Q: The target is a gamma-glutamylcyclotransferase AIG2-like domain-containing protein from Flavobacteriaceae, possibly just one domain of it.

Target sequence: MNTDYLFVYGTLLQNVNNNMSAFLRAQATVISKGYFIGKLYKISWFPGDVLSNNETHKVYGTLVQLNTTKTIFDVLDDYEGFNANKPKESLFIRKKVTVFANNNHVYNAWVYLYNQKVNQQNRIVSGDFLKDAQS

Starting minibinder: MKTLPEEIYEAIKDLLDLPPIPDNSIDAILILNFKNGKKVELEFIGDYVKIIFSDGSVKKEKKYGIGKIIRLILNYLN

Folding the sequences together gives this model.
Amino acid sequence: MNTDYLFVYGTLLQNVNNNMSAFLRAQATVISKGYFIGKLYKISWFPGDVLSNNETHKVYGTLVQLNTTKTIFDVLDDYEGFNANKPKESLFIRKKVTVFANNNHVYNAWVYLYNQKVNQQNRIVSGDFLKDAQS
Amino acid sequence: MKTLPEEIYEAIKDLLDLPPIPDNSIDAILILNFKNGKKVELEFIGDYVKIIFSDGSVKKEKKYGIGKIIRLILNYLN
Repeated sequence: MNTDYLFVYGTLLQNVNNNMSAFLRAQATVISKGYFIGKLYKISWFPGDVLSNNETHKVYGTLVQLNTTKTIFDVLDDYEGFNANKPKESLFIRKKVTVFANNNHVYNAWVYLYNQKVNQQNRIVSGDFLKDAQS
Repeated sequence: MKTLPEEIYEAIKDLLDLPPIPDNSIDAILILNFKNGKKVELEFIGDYVKIIFSDGSVKKEKKYGIGKIIRLILNYLN
């Protein structure tokens, strides 16, 4: 059947709402850790990321394979505030990006990109939200 | 300096995990007053949030759709 990949870089697997983390874990299989070319920012108690043209900018996270994409995206889009009919009004936008996985494979995966103004002083230079929380 | 989406997220943060009251009663009410004079009331009822805008319009959304709820509030404020 149709198989989609999702790249998770923030609190979605460890999110404030345990029901959402449990929902995603039930619908997805962890494939590998990895990164995409982008910049990571602290927005509030959660991160947001944007694309970058600079290959040294990396956003680290977890690549998952989605078992049933149709119903998963209905739920995730509402959680992230993505409206495909009005993308400019969306809080996050879902786009496909190239993910460089630690298993030495390259995947084309969905990611939620932050679609509001960012403060450059809040950039997480390491590109790893969970690692910075552990420091 | 926090952006408006950040401030709305912070205000709602602790209400997302409230246990529901079994008899379909309101678990919590949050009233957001904005500088432009607009007001939004959020009534948390079980798995749902009733969003009451000061223009009289009302929406009912699932609580886990927090991004959609915030997007709706931001669109109302524009």

A: All structures and outcomes here are computed, with binding judged by scoring the interfaces of predicted complexes.

Q: What does K13->R/N75->R do to the binder?

A: It ranks lower than the starting sequence. Binder K13 lies against target W45, and binder N75 hydrogen-bonds to target E89. The variant cannot be placed reliably, so what the arginines do is unknown.

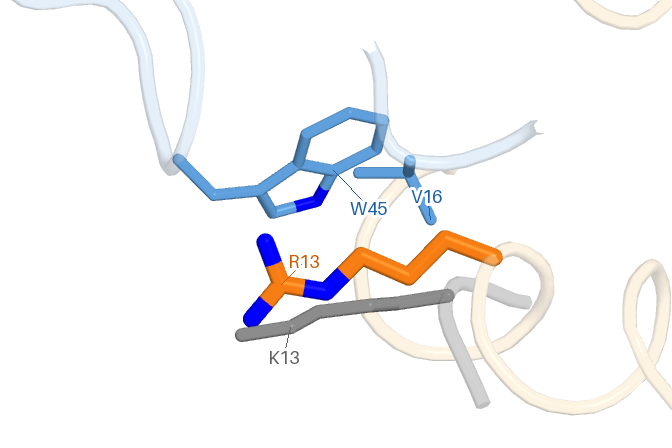
K13->R overlaid on the parent's pose near target V16 and W45, with old side chains gray, new ones orange and target residues blue. In every panel, a dashed line is a polar contact in that particular model; some don't hold up in repeat predictions, and the text doesn't count them.

Q: And D17->N/I70->W?

A: This pair is inferior by the score. Binder D17 only grazes target N17, while binder I70 rests on target L91. Tryptophan may be too bulky there, but the variant's placement is too uncertain to tell.

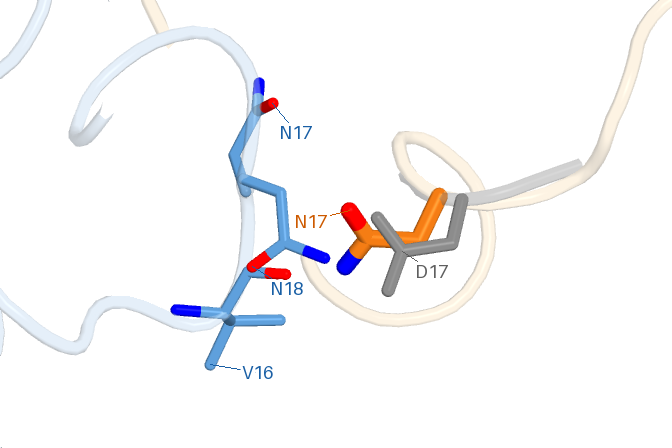
D17->N overlaid on the parent's pose, beside target V16, N17 and N18.

Q: How does G65->D/K68->L fare?

A: It ranks lower, with no dependable binding mode. Binder G65 sits near target D78, which binder K68 touches and hydrogen-bonds through the backbone. Adding an acid and removing a positive charge beside that aspartate could be unfavorable.

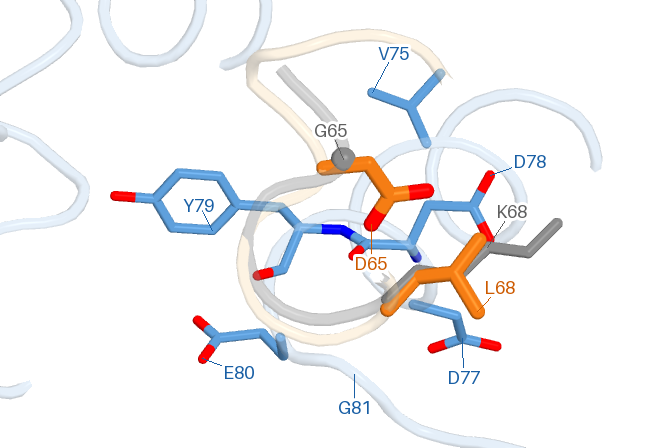
G65->D/K68->L overlaid on the parent's pose, near target D78 and Y79.

Q: What about M1->L/E10->N?

A: The score puts it below the parent sequence. Binder M1 hardly meets the target, whereas binder E10 hydrogen-bonds to target S44. The new complex is too uncertain to explain the drop.

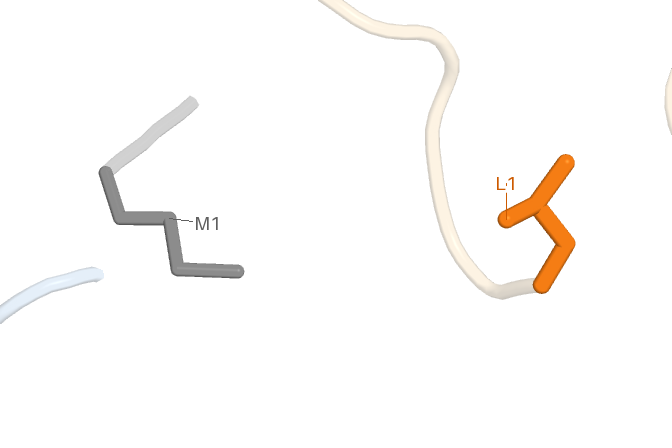
M1->L overlaid on the parent's pose, with no target residue close enough to draw.

Q: What comes of Y9->T/L74->I?

A: It is inferior by the score, so the starting sequence remains the parent. Binder Y9, in the first helix, covers target W45, F46 and L91, and binder L74 skims L91. Both replacements are beta-branched, which helices tend to disfavor, though no trustworthy pose supports that explanation.

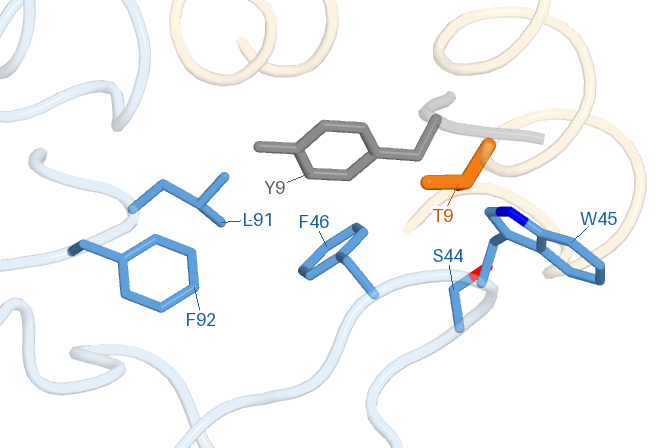
Y9->T beside target W45, F46 and L91.

Q: And Y9->A/R71->N?

A: This ranks higher and becomes the parent sequence. Binder A9 keeps contact with target F46 and makes a backbone hydrogen bond to W45, which binder I66 now also touches. In the second helix, R71 reached target G81, N83 and E89; the shorter N71 meets S90 and hydrogen-bonds to the L91 backbone. Smaller side chains may let the helices settle closer, but neither mutation can be credited alone.

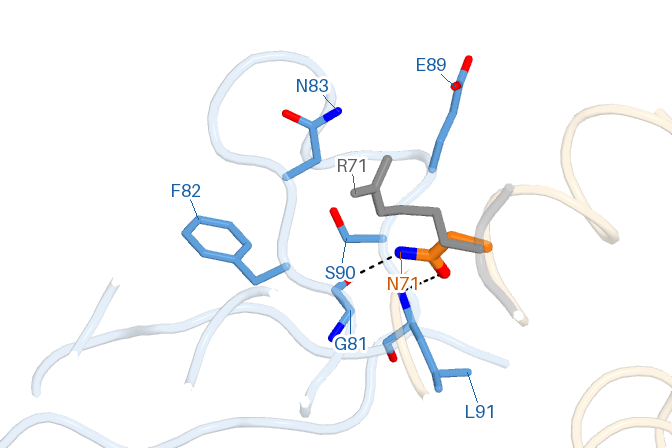
R71->N among target G81, N83, E89, S90 and L91.

Q: What happens with P5->I/N75->R?

A: It is far superior by the score, and both mutations carry forward. Binder P5 touches only target Q116 in the parent, while I5 adds a hydrophobic contact with L91. Binder R75 turns a hydrogen bond with target E89 into a salt bridge. These gains appear to outweigh the like charge of nearby target K86 and the loss of binder E10's bond to S44. Evidently R75 is tolerated here, despite the first round.

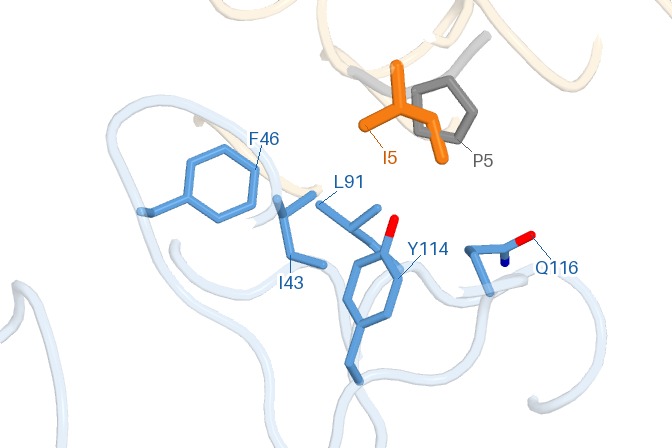
P5->I beside target L91 and Q116.

Q: How about K68->Y/N71->K?

A: It ranks far lower. In the parent, binder K68 leans on target D78, and binder N71 hydrogen-bonds to the backbones of target G81 and L91. Lysine cannot reproduce that compact amide's bonding, a possible cause, although the variant has no credible pose.

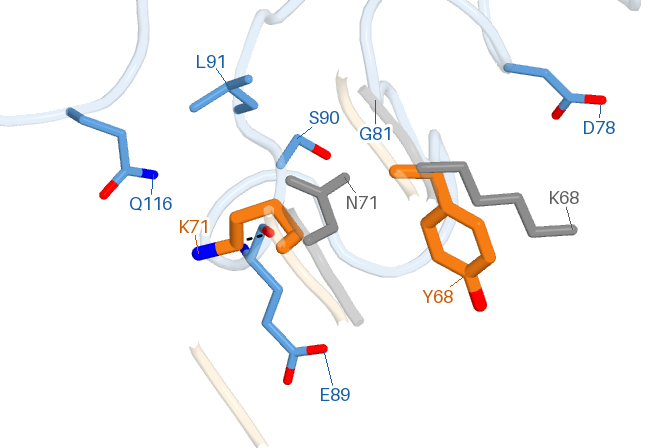
K68->Y/N71->K near target D78, G81 and L91.

Q: And E10->P/K68->W?

A: By the score it is far inferior. The binder adopts a different pose: P10 meets target I43 and F46, where E10 only brushed S44 and W45, and W68 retains a backbone hydrogen bond to target D78. Proline may distort the first helix, but either mutation could drive the shift.

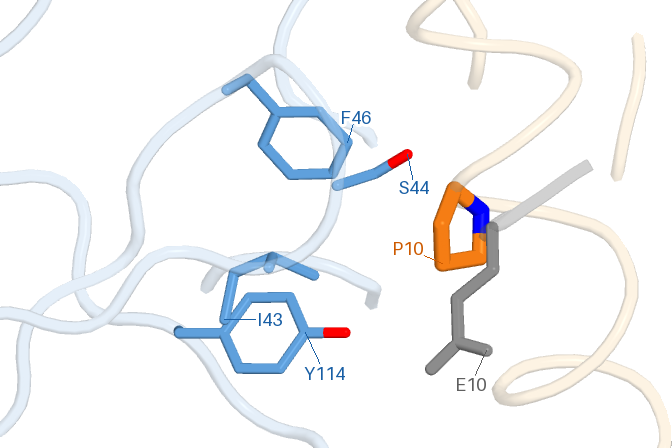
E10->P near target I43, S44 and F46, with the old binder overlaid on the new pose.

Q: What does G67->Y/R75->Q give?

A: A much lower rank. Binder G67 bonds backbone to backbone with target D78 and Y79. Tyrosine reaches target F46, E80, L91 and F92, but those bonds vanish, as does binder K68's backbone bond, although K68 gains a salt bridge to D78. Binder Q75 reduces the E89 salt bridge to a hydrogen bond. Glycine's small size probably lets the two backbones meet.

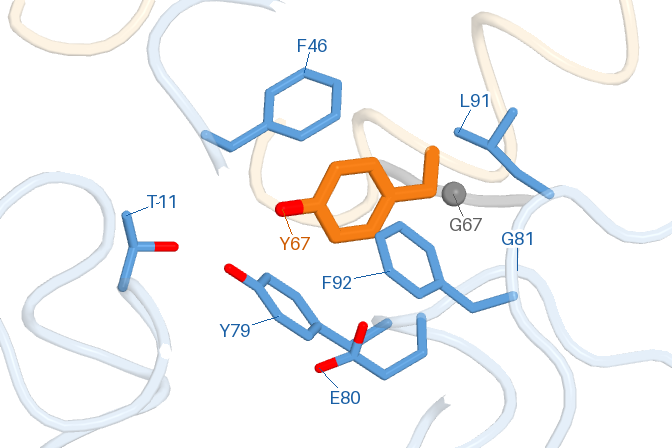
G67->Y among target F46, Y79, E80, L91 and F92.

Q: What about I66->K/R75->Y?

A: It ranks about level, and the parent sequence stays. Binder K66 keeps isoleucine's contacts with target W45 and Y79, adding F46, a hydrogen bond to the Y79 backbone and a salt bridge with E80. Binder Y75 touches target E89 without a salt bridge, so gain and loss may cancel.

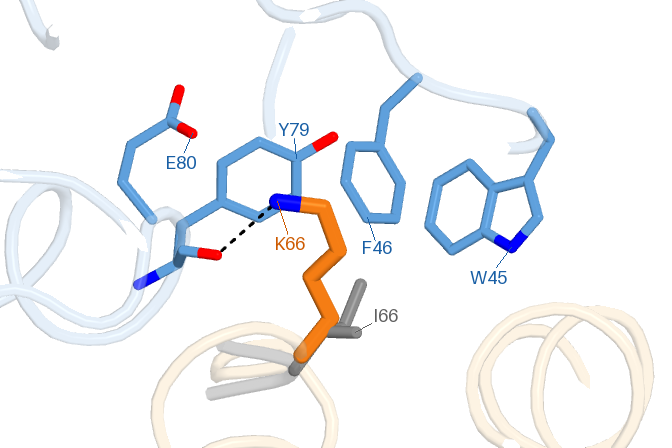
I66->K beside target W45, F46, Y79 and E80.

Q: And Y64->W/N71->R?

A: That pair ranks lower. In the binder's loop, Y64 sits against target M20 and V75; tryptophan keeps M20 but swaps V75 for N17. Binder R71 gains a salt bridge to target E89 but gives up the L91 backbone bond. An extra charge pair does not guarantee better predicted binding.

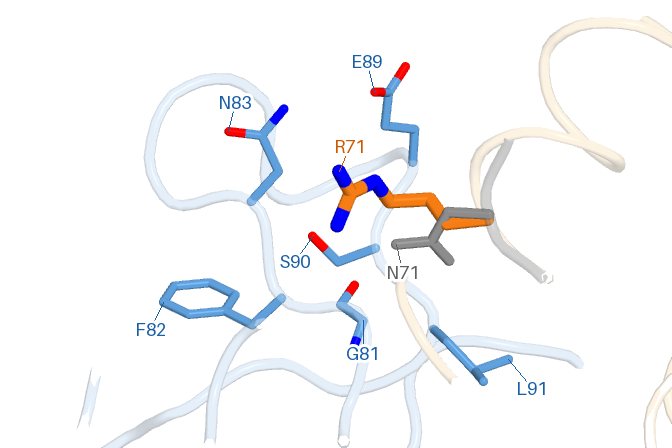
N71->R near target G81, N83, E89 and L91.

Q: How does E10->Q/I70->L do?

A: It is far inferior by the score. Binder Q10 stays as peripheral as E10, while L70 adds target F46 to the L91 contact. However, binder I5 loses L91, and binder N71 trades its G81 backbone bond for one to E89. Leucine's shape may displace its neighbors, though these changes do not clearly explain so large a drop.

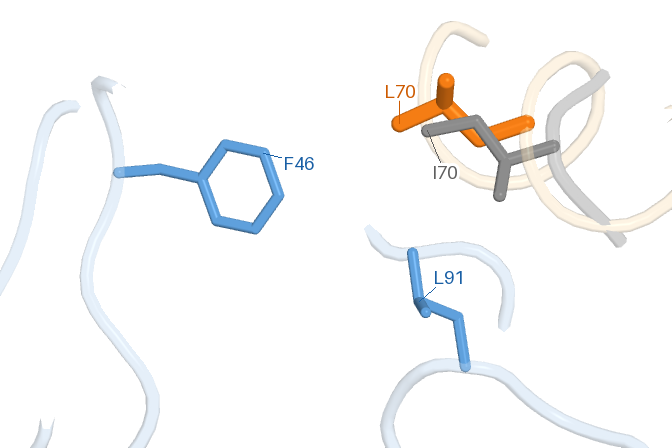
I70->L beside target F46 and L91.

Q: What of I5->W/Y64->I?

A: The variant ranks far below the parent sequence. Binder W5 keeps target L91 but loses Q116, and binder I64 keeps target M20 but exchanges V75 for N19. Both sites stay hydrophobic, suggesting that shape matters too.

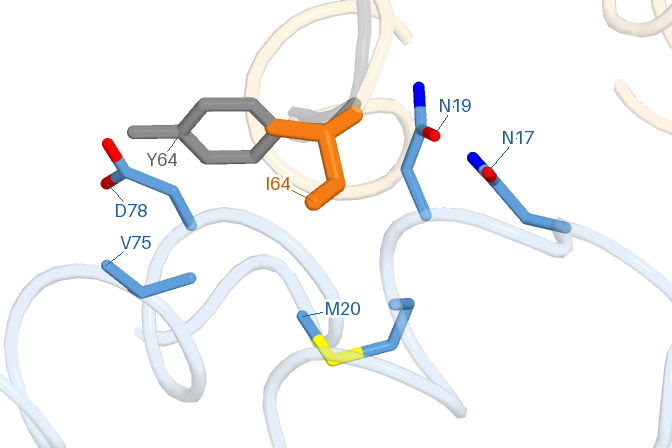
Y64->I near target N19, M20 and V75.

Q: And K68->D/N71->S?

A: It ranks far lower, and its placement is unreliable. Binder D68 would put an acid beside target D78, and serine at 71 may be too short to bridge the target's G81 and L91 backbones as asparagine does.

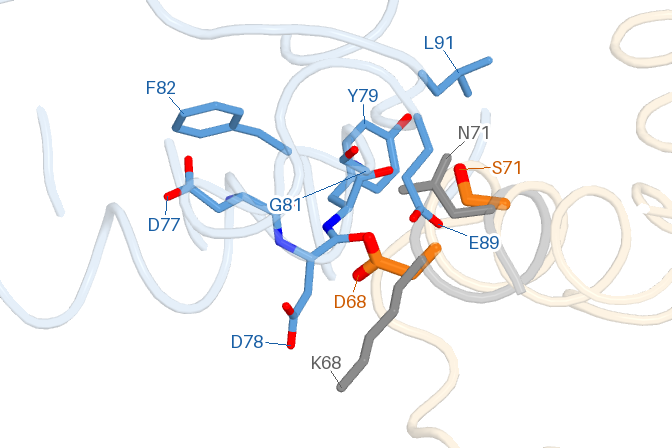
K68->D/N71->S overlaid on the parent's pose, near target D78, G81 and L91.

Q: What follows from E6->Q/N71->W?

A: The score rates it far inferior. Binder E6 touches target I43 and S44; glutamine keeps I43 and bonds to its backbone. Binder W71 shifts to target N83 and E89, abandoning the bonds to G81 and L91, and binder G67 loses its bond to D78. The bulky ring may lever the helix away.

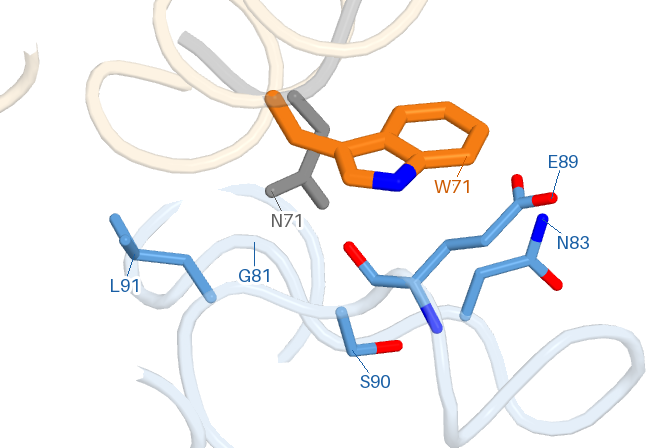
N71->W among target G81, N83, E89 and L91.

Q: How about A9->L/G65->V?

A: It ranks lower. Binder L9 touches target S44, W45 and F46 but lacks alanine's backbone bond, and binder V65 presses on target D78, which glycine only skirted. New contacts form elsewhere, yet binder Y64 loses target V75 and binder I66 loses Y79, perhaps because the added bulk shifts the loop.

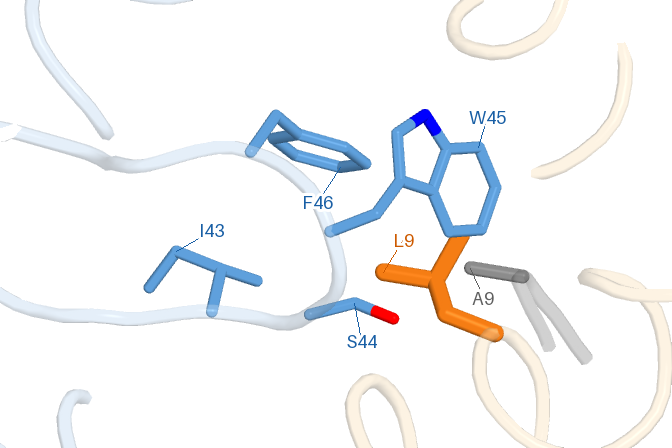
A9->L beside target S44, W45 and F46.

Q: And I66->F/I70->V?

A: This is superior by the score and becomes the parent sequence. Binder F66 adds target F46 to isoleucine's contacts with W45 and Y79, plausibly a good match of ring to aromatic patch. The smaller binder V70 nearly withdraws from target L91, and binder A9 loses F46. Valine may make room for the ring, but their effects are not separated.

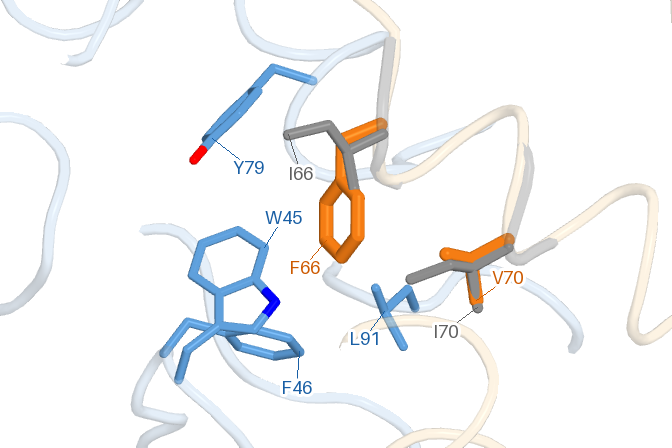
I66->F/I70->V with target W45, F46, Y79 and L91.

Q: Which design is best overall?

A: The one carrying P5->I/Y9->A/I66->F/I70->V/R71->N/N75->R. It ranks far higher than the start, with a confidently predicted interface.

Final sequence: MKTLIEEIAEAIKDLLDLPPIPDNSIDAILILNFKNGKKVELEFIGDYVKIIFSDGSVKKEKKYGFGKIVNLILRYLN

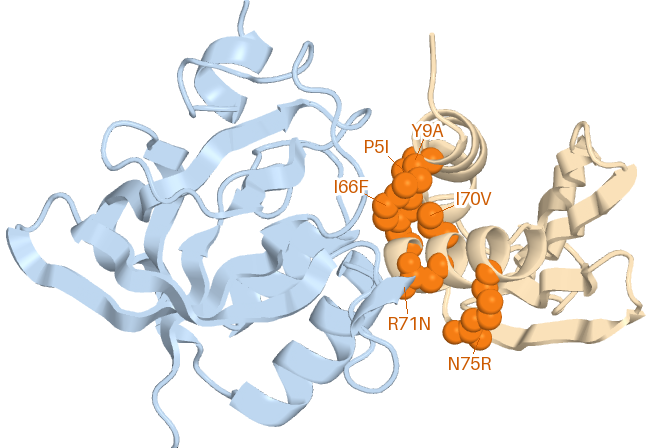
The final complex, with the target pale blue, the binder pale orange and side chains that differ from the start as orange spheres.

Q: What does this target want from a binder?

A: Mutations come in pairs, so single-position preferences are inferences. The predictions favor phenylalanine at binder position 66 against target W45, F46 and Y79, with small residues at 9 and 70. They favor isoleucine at 5 against target L91 and Q116, and tyrosine at 64 against M20 and V75. Binder E6 lies along target I43 and S44, and K13 along W45.

The polar anchors are binder G67 and K68, bonded to the target backbone around D78, a compact asparagine at 71 bridging the G81 and L91 backbones, and arginine at 75 paired with E89. The predictions argue against bulk at binder positions 67, 70 and 71, proline at 10, acids next to target D78, and side-chain contacts gained at the cost of those backbone hydrogen bonds.